# Nanobody variants against a Balneolaceae cupin protein

## The target and its site

The target was a cupin domain-containing protein from Balneolaceae, possibly a single domain of it. The site consisted mostly of loops, with small helical stretches, and mixed hydrophobic with charged side chains. All structures and binding effects described here were computed, and none was measured.

Target sequence: MAKKEGQFFTKEKTKVETLERGIHHWFSRPDITESDDLIVVKVDLEPGGGHPFHIHPTMDEVIYIISGQAEQWLEKDVKNLGPGEAVYIPKKMVHATFNSGKEALSFLAILSPAADLEGSMVYVDKEEPWKSLKKSAN

Starting nanobody: QVQLVESGGALVQPGGSLRLSCAASGFTEEAFWSRWYRQAPGKEREWVAGMIYSIGLISYEDSVKGRFTISRDDARNTVYLQMNSLKPEDTAVYYCNVLYDKEYWGQGTQVTVSS

The two are predicted to dock like this:
């Protein structure tokens, strides 16, 4: 049985990655905390950025808005979420998060259980109906 | 161990028909979302058709709509792609893709439409 150790994530010690889909500040990930239970990441998105339509086949997700405004999709439904607001996304549900405003968006994403994120994140934005859905709403 | 095996690819004349099959094995549960993709030489793989069982949704890429039909035989754990009115631009390797706990891909079956 592996012993897990607590960790402090101060600004100096937090792993920060600039990825195509935003700046990610990691607080839990299997290779960082050795947690099988939690992925926790703060994501910063510039205007026009976003996470296109996708699913997590095995993970539930909560997104909590820290600052800015998020255009949040659950399947075909959409809402604008501001600071202090959140969304629960069950596994296998198609969703997307966009920063369609003029200011930076920052949110905390919490996913469980801690599956391999690359293998458990399936983008579907290039297939119907999702390919056409955002175009129709604009 | 999960495996997907496509079959049914062939050389066919324009206007002809083919039925592709994707047989799944090693699954302990039913597939959630089945799709067909294709890749023409020198091009990126593109989505062709999909079936989402949980919401009863079937969708097609515009260029195949009305000509291709995706279906499933639950008893045989097999997904089909019926392709009618085939055109030279349908020439590609066709892949089935099944979403379960992650994406699973077959190795592909070649479809060639040529006079």
């Amino acid at each position: 049985m592996a012993k897990k150790e607590g960790q402090f994530f101060t600004k100096e010690k937090t792993k920060v990655e600039t990825l195509e889909r935003g700046i990610h500040h990691w607080f839990s990930r299997p290779d960082i905390t050795e947690s099988d239970d939690l992925i926790v990441v703060k994501v910063d998105l510039e205007p026009g950025g976003g996470h296109p339509f996708h699913i997590h086949p095995t993970m539930d997700e909560v997104i909590y808005i820290i600052s800015g405004q998020a255009e949040q999709w659950l399947e075909k439904d959409v809402k604008n979420l501001g600071p202090g607001e959140a969304v629960y996304i069950p596994k296998k549900m198609v969703h997307a998060t966009f920063n369609s405003g003029k200011e930076a968006l920052s949110f905390l994403a919490i996913l469980s259980p801690a599956a391999d994120l690359e293998g458990s994140m399936v983008y579907v934005d290039k297939e119907e109906p999702w390919k056409s859905l955002k175009k129709s709403a604009n | 161990q999960v495996q997907l095996v496509e079959s049914g690819g062939a050389l066919v004349q324009p206007g002809g028909s083919l039925r592709l099959s994707c047989a799944a094995s090693g699954f302990t549960e039913e597939a959630f979302w089945s799709r067909w993709y294709r890749q023409a030489p020198g091009k990126e793989r593109e989505w062709v058709a999909g079936m989402i069982y949980s919401i009863g949704l079937i969708s097609y890429e515009d260029s195949v709509k009305g000509r291709f039909t995706i279906s499933r035989d639950d008893a045989r754990n097999t997904v089909y792609l019926q392709m009618n009115s085939l055109k030279p631009e349908d020439t590609a390797v066709y892949y089935c893709n099944v979403l379960y706990d992650k994406e699973y891909w077959g190795q592909g079956t070649q479809v060639t439409v040529s006079s």

Residues are numbered sequentially along each chain, without an antibody numbering scheme. All mutations were in the binder, and each variant was built on and compared with the baseline, the best design up to that point.

Initially, binder Trp33 in CDR1 lay against target Ile55, Val94, Val124 and Trp130. Target Glu127 accepted hydrogen bonds from binder Trp33 and framework Trp47 and formed a salt bridge with binder Arg35. CDR2 met target Glu128 and Pro129, while CDR3 reached target Ile55 and Val122.

## The CDR loops and their hydrophobic neighbors

Trp33 to Tyr, Leu57 to Ile and Ser59 to Asp were together predicted to improve binding. Tyr33 covered less surface than tryptophan but kept target Ile55 and the hydrogen bond to target Glu127, which gained framework Tyr37 as a donor and lost Trp47. In CDR2, Ile57 added contact with target Trp130, and Asp59 with target Pro129. Binder Leu99 also reached target Pro57. No single mutation could be credited, and all three entered the baseline.

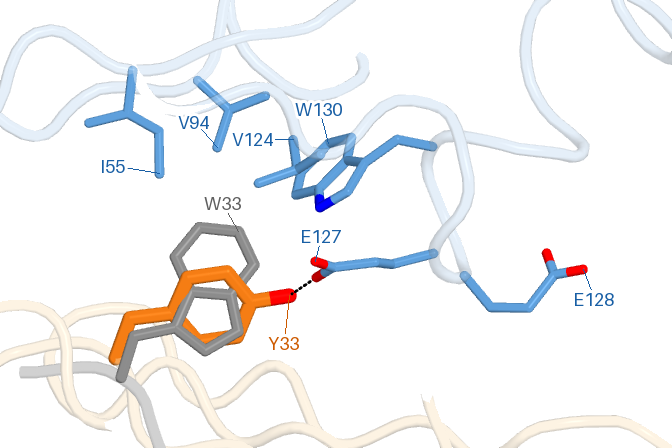
Trp33 to Tyr near target Ile55, Val94, Val124, Glu127 and Trp130, with the old side chain in gray, the new one in orange and target residues in blue. Here and below, any dashes link polar atoms that lie close in one sampled model; the text goes by what most predictions agree on, which may be fewer bonds.

The variant with Ile57 to Leu and Leu99 to Val scored above the baseline and replaced it. Leu57 still touched target Pro129 and Trp130, and the smaller Val99 in CDR3 still touched target Pro57 and Val122. Binder Ile52 loosened from target Trp130. These contacts did not explain the gain.

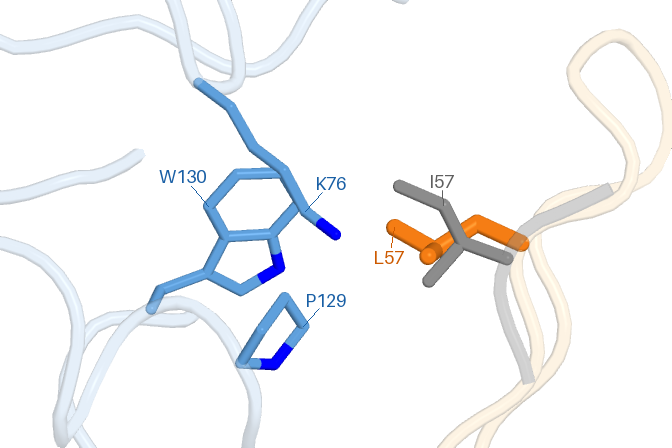
Ile57 to Leu beside target Lys76, Pro129 and Trp130.

Phe32 to Val, Tyr33 to Trp and Ile52 to Arg left predicted binding about the same, and the baseline stood. In CDR2, Ile52 had only grazed target Val94 and Trp130, whereas the long, cationic Arg52 formed a salt bridge with target Glu75 and a hydrogen bond to the backbone of target Lys92. Trp33 added target Val94. Against these gains, Val32 in CDR1 lost the phenyl ring's contacts with target Ile55 and Pro57, and binder Tyr37 lost its bond to target Glu127.

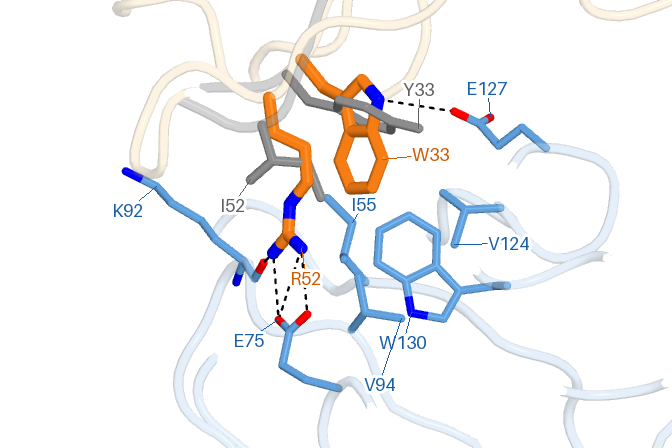
Tyr33 to Trp and Ile52 to Arg among target Ile55, Glu75, Lys92, Val94 and Glu127.

Leu57 to Pro with Asp101 to Glu was predicted to impair binding and was dropped. Pro57 gave up leucine's contacts with target Pro129 and Trp130, and binder Asp59 now sat close to the like charge of target Glu128. Residue 101 in CDR3 remained peripheral, brushing target Pro57 and Thr58. Repulsion or proline's restricted backbone may have contributed.

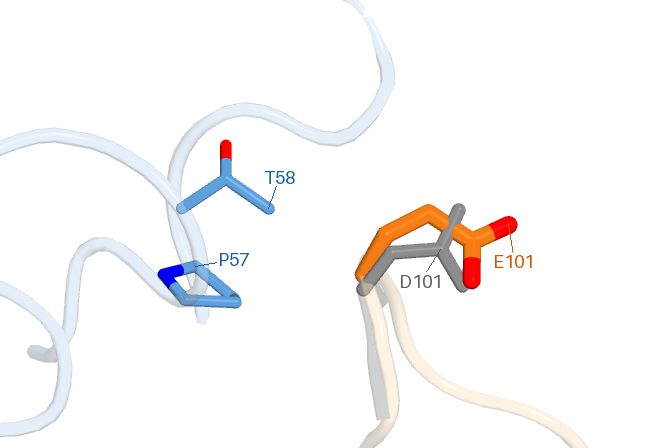
Asp101 to Glu near target Pro57 and Thr58.

A variant carrying Tyr33 to Leu, Ile55 to Ser and Val99 to Ile scored below the baseline. Leucine could not donate a hydrogen bond to target Glu127 and only skimmed target Ile55 and Val124, a plausible cause of the decline. Ser55 in CDR2 lost a faint contact with target Glu75. Ile99 kept valine's partners, but binder Glu103 left target Val122.

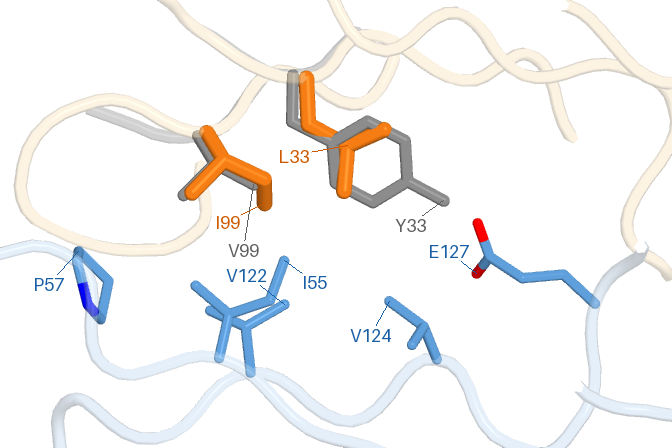
Tyr33 to Leu and Val99 to Ile with target Ile55, Pro57, Val122, Val124 and Glu127.

Tyr33 to Trp and Ile52 to Arg, this time with Phe32 intact, scored level with the baseline and were not adopted. Arg52 again engaged target Glu75 and Lys92, and also touched target Trp130. Trp33 spread onto target Val94 and Trp130 but made no hydrogen bond to target Glu127, and binder Leu57 lost target Pro129. The similar result with Phe32 or Val32 suggested that the ring mattered little in this background.

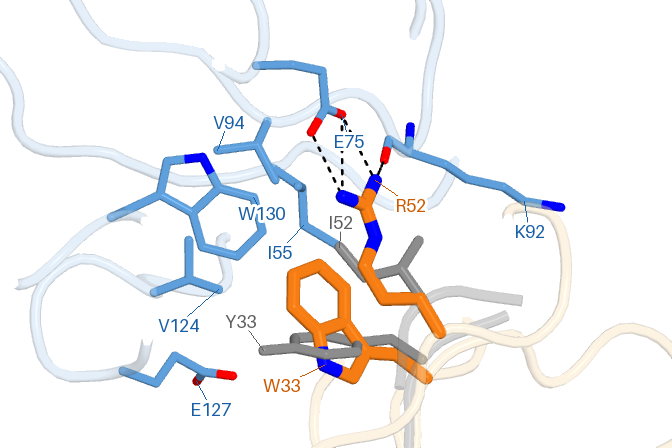
Tyr33 to Trp and Ile52 to Arg with target Glu75, Lys92, Val94, Glu127 and Trp130.

## The loop from target Glu127 to Trp130

Tyr33 to Lys, Asp59 to Arg and Asp101 to Tyr were predicted to impair binding severely. The variant could not be placed reliably on the target, so its contacts were unknown. Added positive charge might seem suited to target Glu127 and Glu128, but a flexible lysine may have been a poor substitute for a ring that both bonded to the first of these and lay against target Ile55 and Val124.

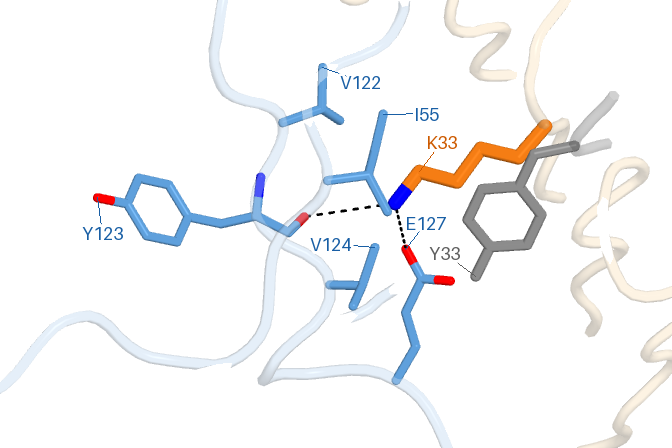
Tyr33 to Lys near target Ile55, Val124 and Glu127.

Arg35 to His, Leu57 to Glu and Asp59 to Met also scored far below the baseline, with no dependable binding mode. Histidine is shorter than arginine and mostly neutral, so it probably could not sustain the salt bridge to target Glu127. Glu57 put a charge where leucine had met nonpolar target Pro129 and Trp130, while Met59 removed one beside target Glu128.

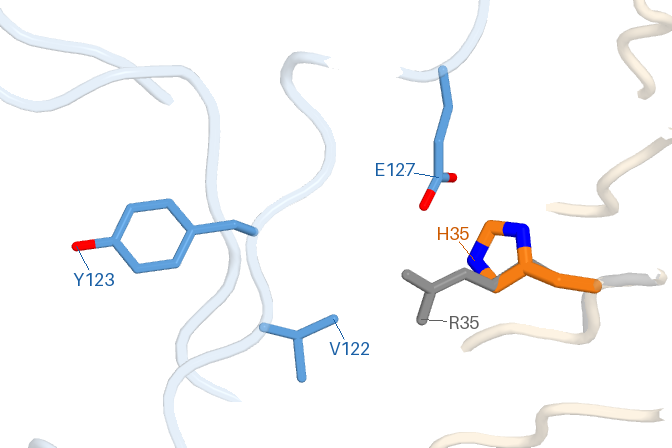
Arg35 to His near target Val122, Tyr123 and Glu127, with the variant laid onto the earlier design's pose.

With Tyr33 to His, Arg35 to His and Ile55 to Leu, the variant scored far below the baseline, and its orientation was uncertain. Binder Ile55 had made little contact, so the likelier cause was the shortening of both CDR1 side chains that had held target Glu127.

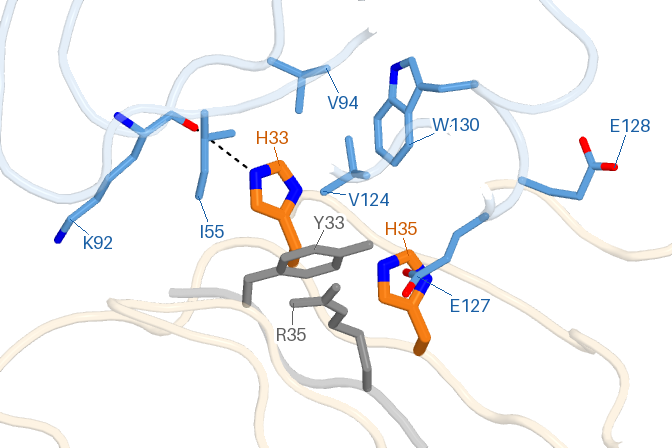
Tyr33 to His and Arg35 to His with target Ile55, Val94, Val124 and Glu127.

Tyr33 to Val, Arg35 to Ala and Leu57 to Glu were predicted to impair binding sharply, and no credible complex emerged. Neither valine nor alanine has a side chain able to bond to target Glu127, and Glu57 brought another acid toward an already acidic loop.

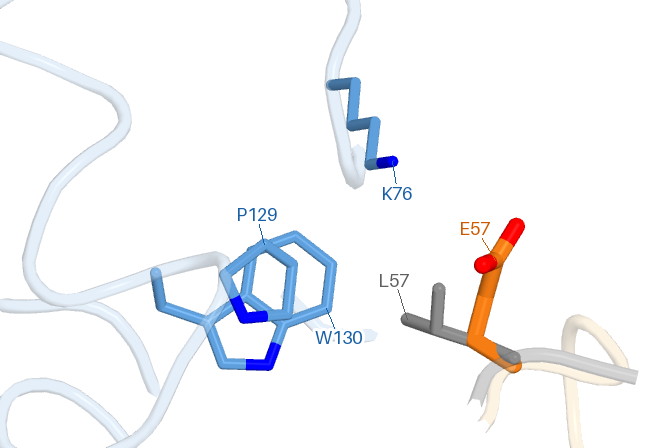
Leu57 to Glu near target Lys76, Pro129 and Trp130, with the variant laid onto the earlier design's pose.

## CDR2 and the CDR1 aromatic residues

Ile55 to Ser with Asp59 to Ser made no appreciable difference to predicted binding, so the baseline was kept. Ser59 stayed against target Glu128 and hydrogen-bonded to its backbone, but no longer touched target Pro129. Ser55 made no lasting contact. This tolerance suggested that Ser55 had not driven the earlier decline of the Leu33 variant.

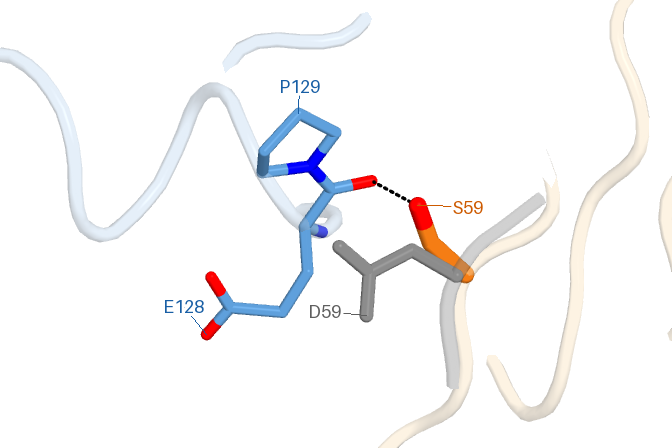
Asp59 to Ser beside target Glu128 and Pro129.

The combination of Phe32 to Asp, Tyr33 to Phe and Arg35 to Leu scored far below the baseline and gave no trustworthy placement. It removed both the hydroxyl and the positive charge that had served target Glu127. It also put a carboxylate where a ring had rested on target Ile55, Pro57 and Lys92.

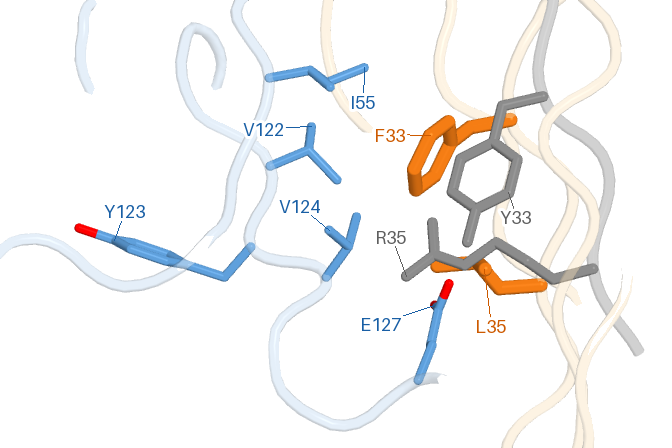
Tyr33 to Phe and Arg35 to Leu with target Ile55, Val122, Val124 and Glu127.

Tyr33 to Phe, Leu57 to Ala and Tyr100 to Asn were predicted to impair binding greatly. The pose was again unresolved, although Arg35 remained. Phe33 lacked the hydroxyl for target Glu127, Ala57 offered less surface to target Pro129 and Trp130, and Asn100 replaced a CDR3 ring that had only grazed target Pro57. A ring alone may not have sufficed at position 33, but this was not isolated.

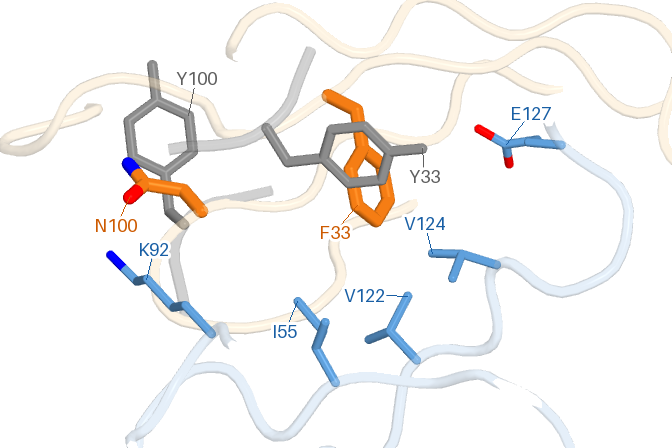
Tyr33 to Phe and Tyr100 to Asn with target Ile55, Lys92, Val122, Val124 and Glu127.

Ser54 to Asp, Ile55 to Thr and Asp59 to Ser scored on a par with the baseline and were not retained. Neither Asp54 nor Thr55 engaged the target steadily, and Ser59 repeated its bond to the backbone of target Glu128. Binder Tyr33 traded contact with target Val124 for closer contact with Glu127, and binder Ile52 settled against target Trp130.

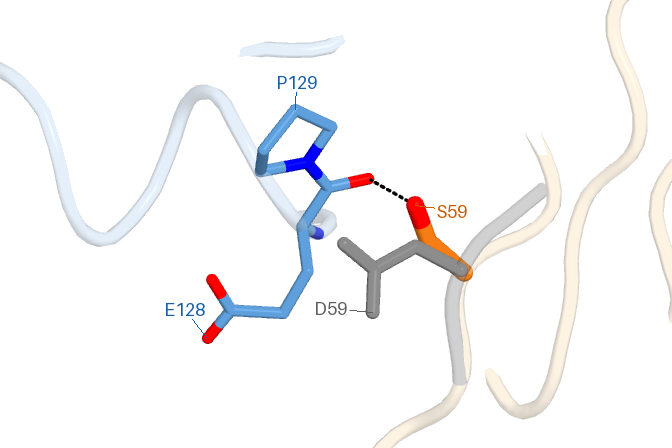
Asp59 to Ser next to target Glu128 and Pro129.

Ala31 to Pro, Tyr33 to Trp and Asp59 to Ser were predicted to impair binding markedly. The contacts offered little explanation: Trp33 bonded to target Glu127 and added target Val94, Ser59 bonded to the backbone of target Glu128, and binder Leu57 lost target Trp130. Residue 31 had no stable contact before or after. Since Trp33 and Ser59 had each been tolerated elsewhere, proline may have strained CDR1.

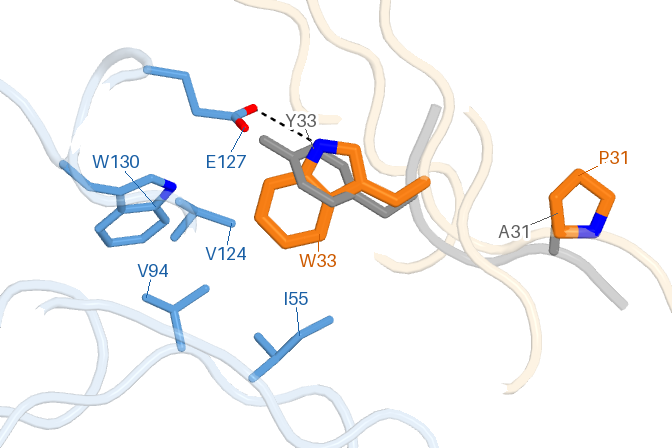
Tyr33 to Trp and Ala31 to Pro with target Ile55, Val94, Val124, Glu127 and Trp130.

## The surface around target Glu75 and Lys92

Ile52 to Arg, Leu57 to Gly and Asp59 to Ser were predicted to improve binding, and this variant became the baseline. Arg52 replaced faint hydrophobic contacts with the salt bridge to target Glu75 and the bond to the backbone of target Lys92. Ser59 removed an acid beside target Glu128 and bonded to its backbone. Gly57 gave up target Pro129 and Trp130, and binder Tyr33 shifted from target Ile55 and Val124 toward Glu127. Arg52 and Ser59 had each appeared in neutral variants, so the benefit may have depended on the combination, perhaps aided by glycine's flexibility.

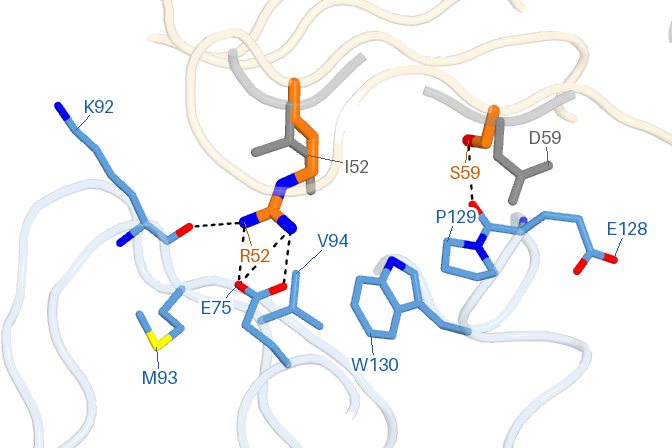
Ile52 to Arg and Asp59 to Ser with target Glu75, Lys92, Glu128, Pro129 and Trp130.

Ser34 to Pro, Ile55 to Thr and Val99 to Ile scored far below this baseline. The nanobody shifted on the target, and binder Phe32 lost target Ile55, Pro57 and Lys92. Thr55 lost target Glu75, while Ile99 gained target Ile55 and Arg52 gained target Trp130. Residue 34 made no steady contact in either form, so proline may have acted by distorting the backbone between Tyr33 and Arg35, although the bulkier Ile99 could also have contributed.

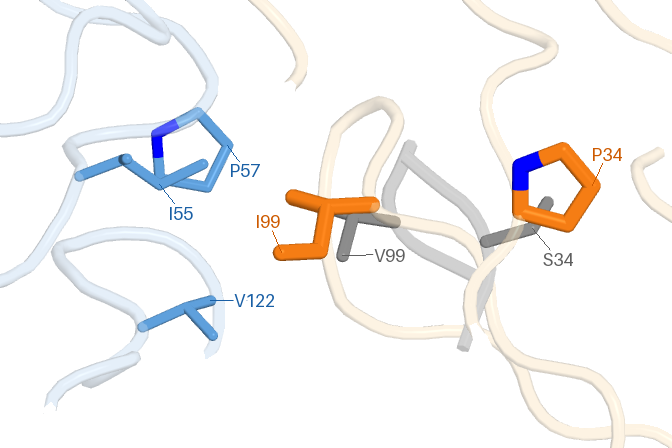
Val99 to Ile and Ser34 to Pro with target Ile55, Pro57 and Val122.

Tyr33 to Lys, Arg52 to Gly and Glu103 to Leu were predicted to impair binding heavily, leaving no reliable pose. The variant gave up the tyrosine at target Glu127 and the arginine at target Glu75 and Lys92, and altered a CDR3 side chain resting on target Val122. These effects could not be separated.

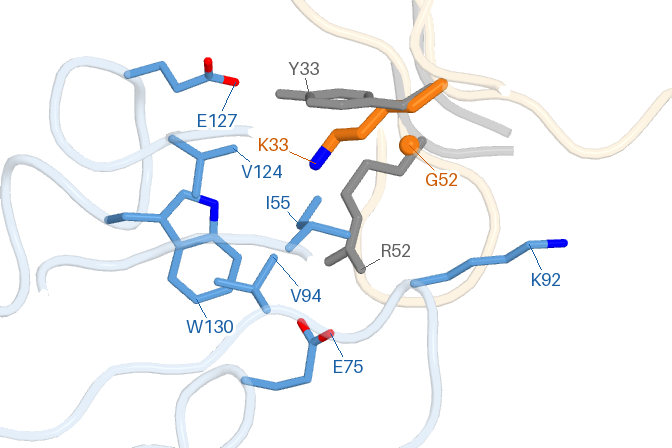
Tyr33 to Lys and Arg52 to Gly near target Glu75, Lys92 and Glu127, with the variant laid onto the earlier design's pose.

## The interface as a whole

The best design was the variant that introduced Arg52, Gly57 and Ser59. It scored far above the starting nanobody, with a confidently predicted interface. Its net mutations were Trp33 to Tyr, Ile52 to Arg, Leu57 to Gly and Leu99 to Val, as position 59 had returned to serine.

Final nanobody: QVQLVESGGALVQPGGSLRLSCAASGFTEEAFYSRWYRQAPGKEREWVAGMRYSIGGISYEDSVKGRFTISRDDARNTVYLQMNSLKPEDTAVYYCNVVYDKEYWGQGTQVTVSS

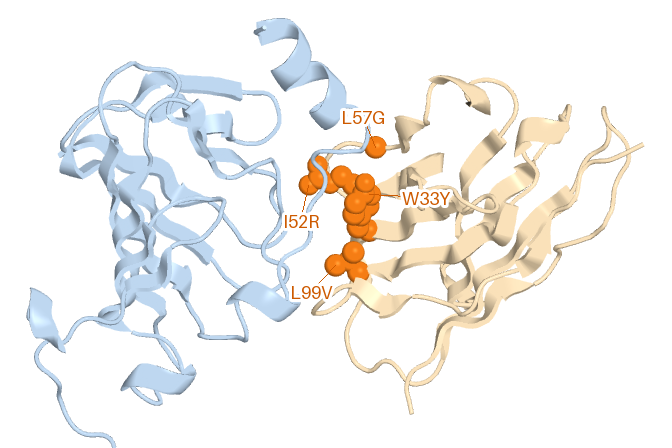
The whole final complex, with the target in pale blue, the binder in pale orange and side chains that differ from the start as orange spheres.

The predictions favored surrounding target Glu127 with a positive charge and hydrogen-bond donors, supplied by binder Arg35, Tyr33 and Tyr37. Arg35 also bonded to the backbone of target Tyr123. Every variant lacking Arg35, or lacking tyrosine or tryptophan at position 33, scored lower, though all carried other mutations.

Around this center, the favored combination had arginine at 52 for target Glu75 and Lys92, flexible glycine at 57, and a small hydroxyl side chain at 59 for the backbone of target Glu128. Phe32 and a compact Val99 covered the hydrophobic patch of target Ile55, Pro57 and Val122, while binder positions 54 and 55 tolerated polar residues. The predictions argued against removing the partners of target Glu127 and, more tentatively, against proline at 31, 34 or 57, glutamate at 57 and isoleucine at 99.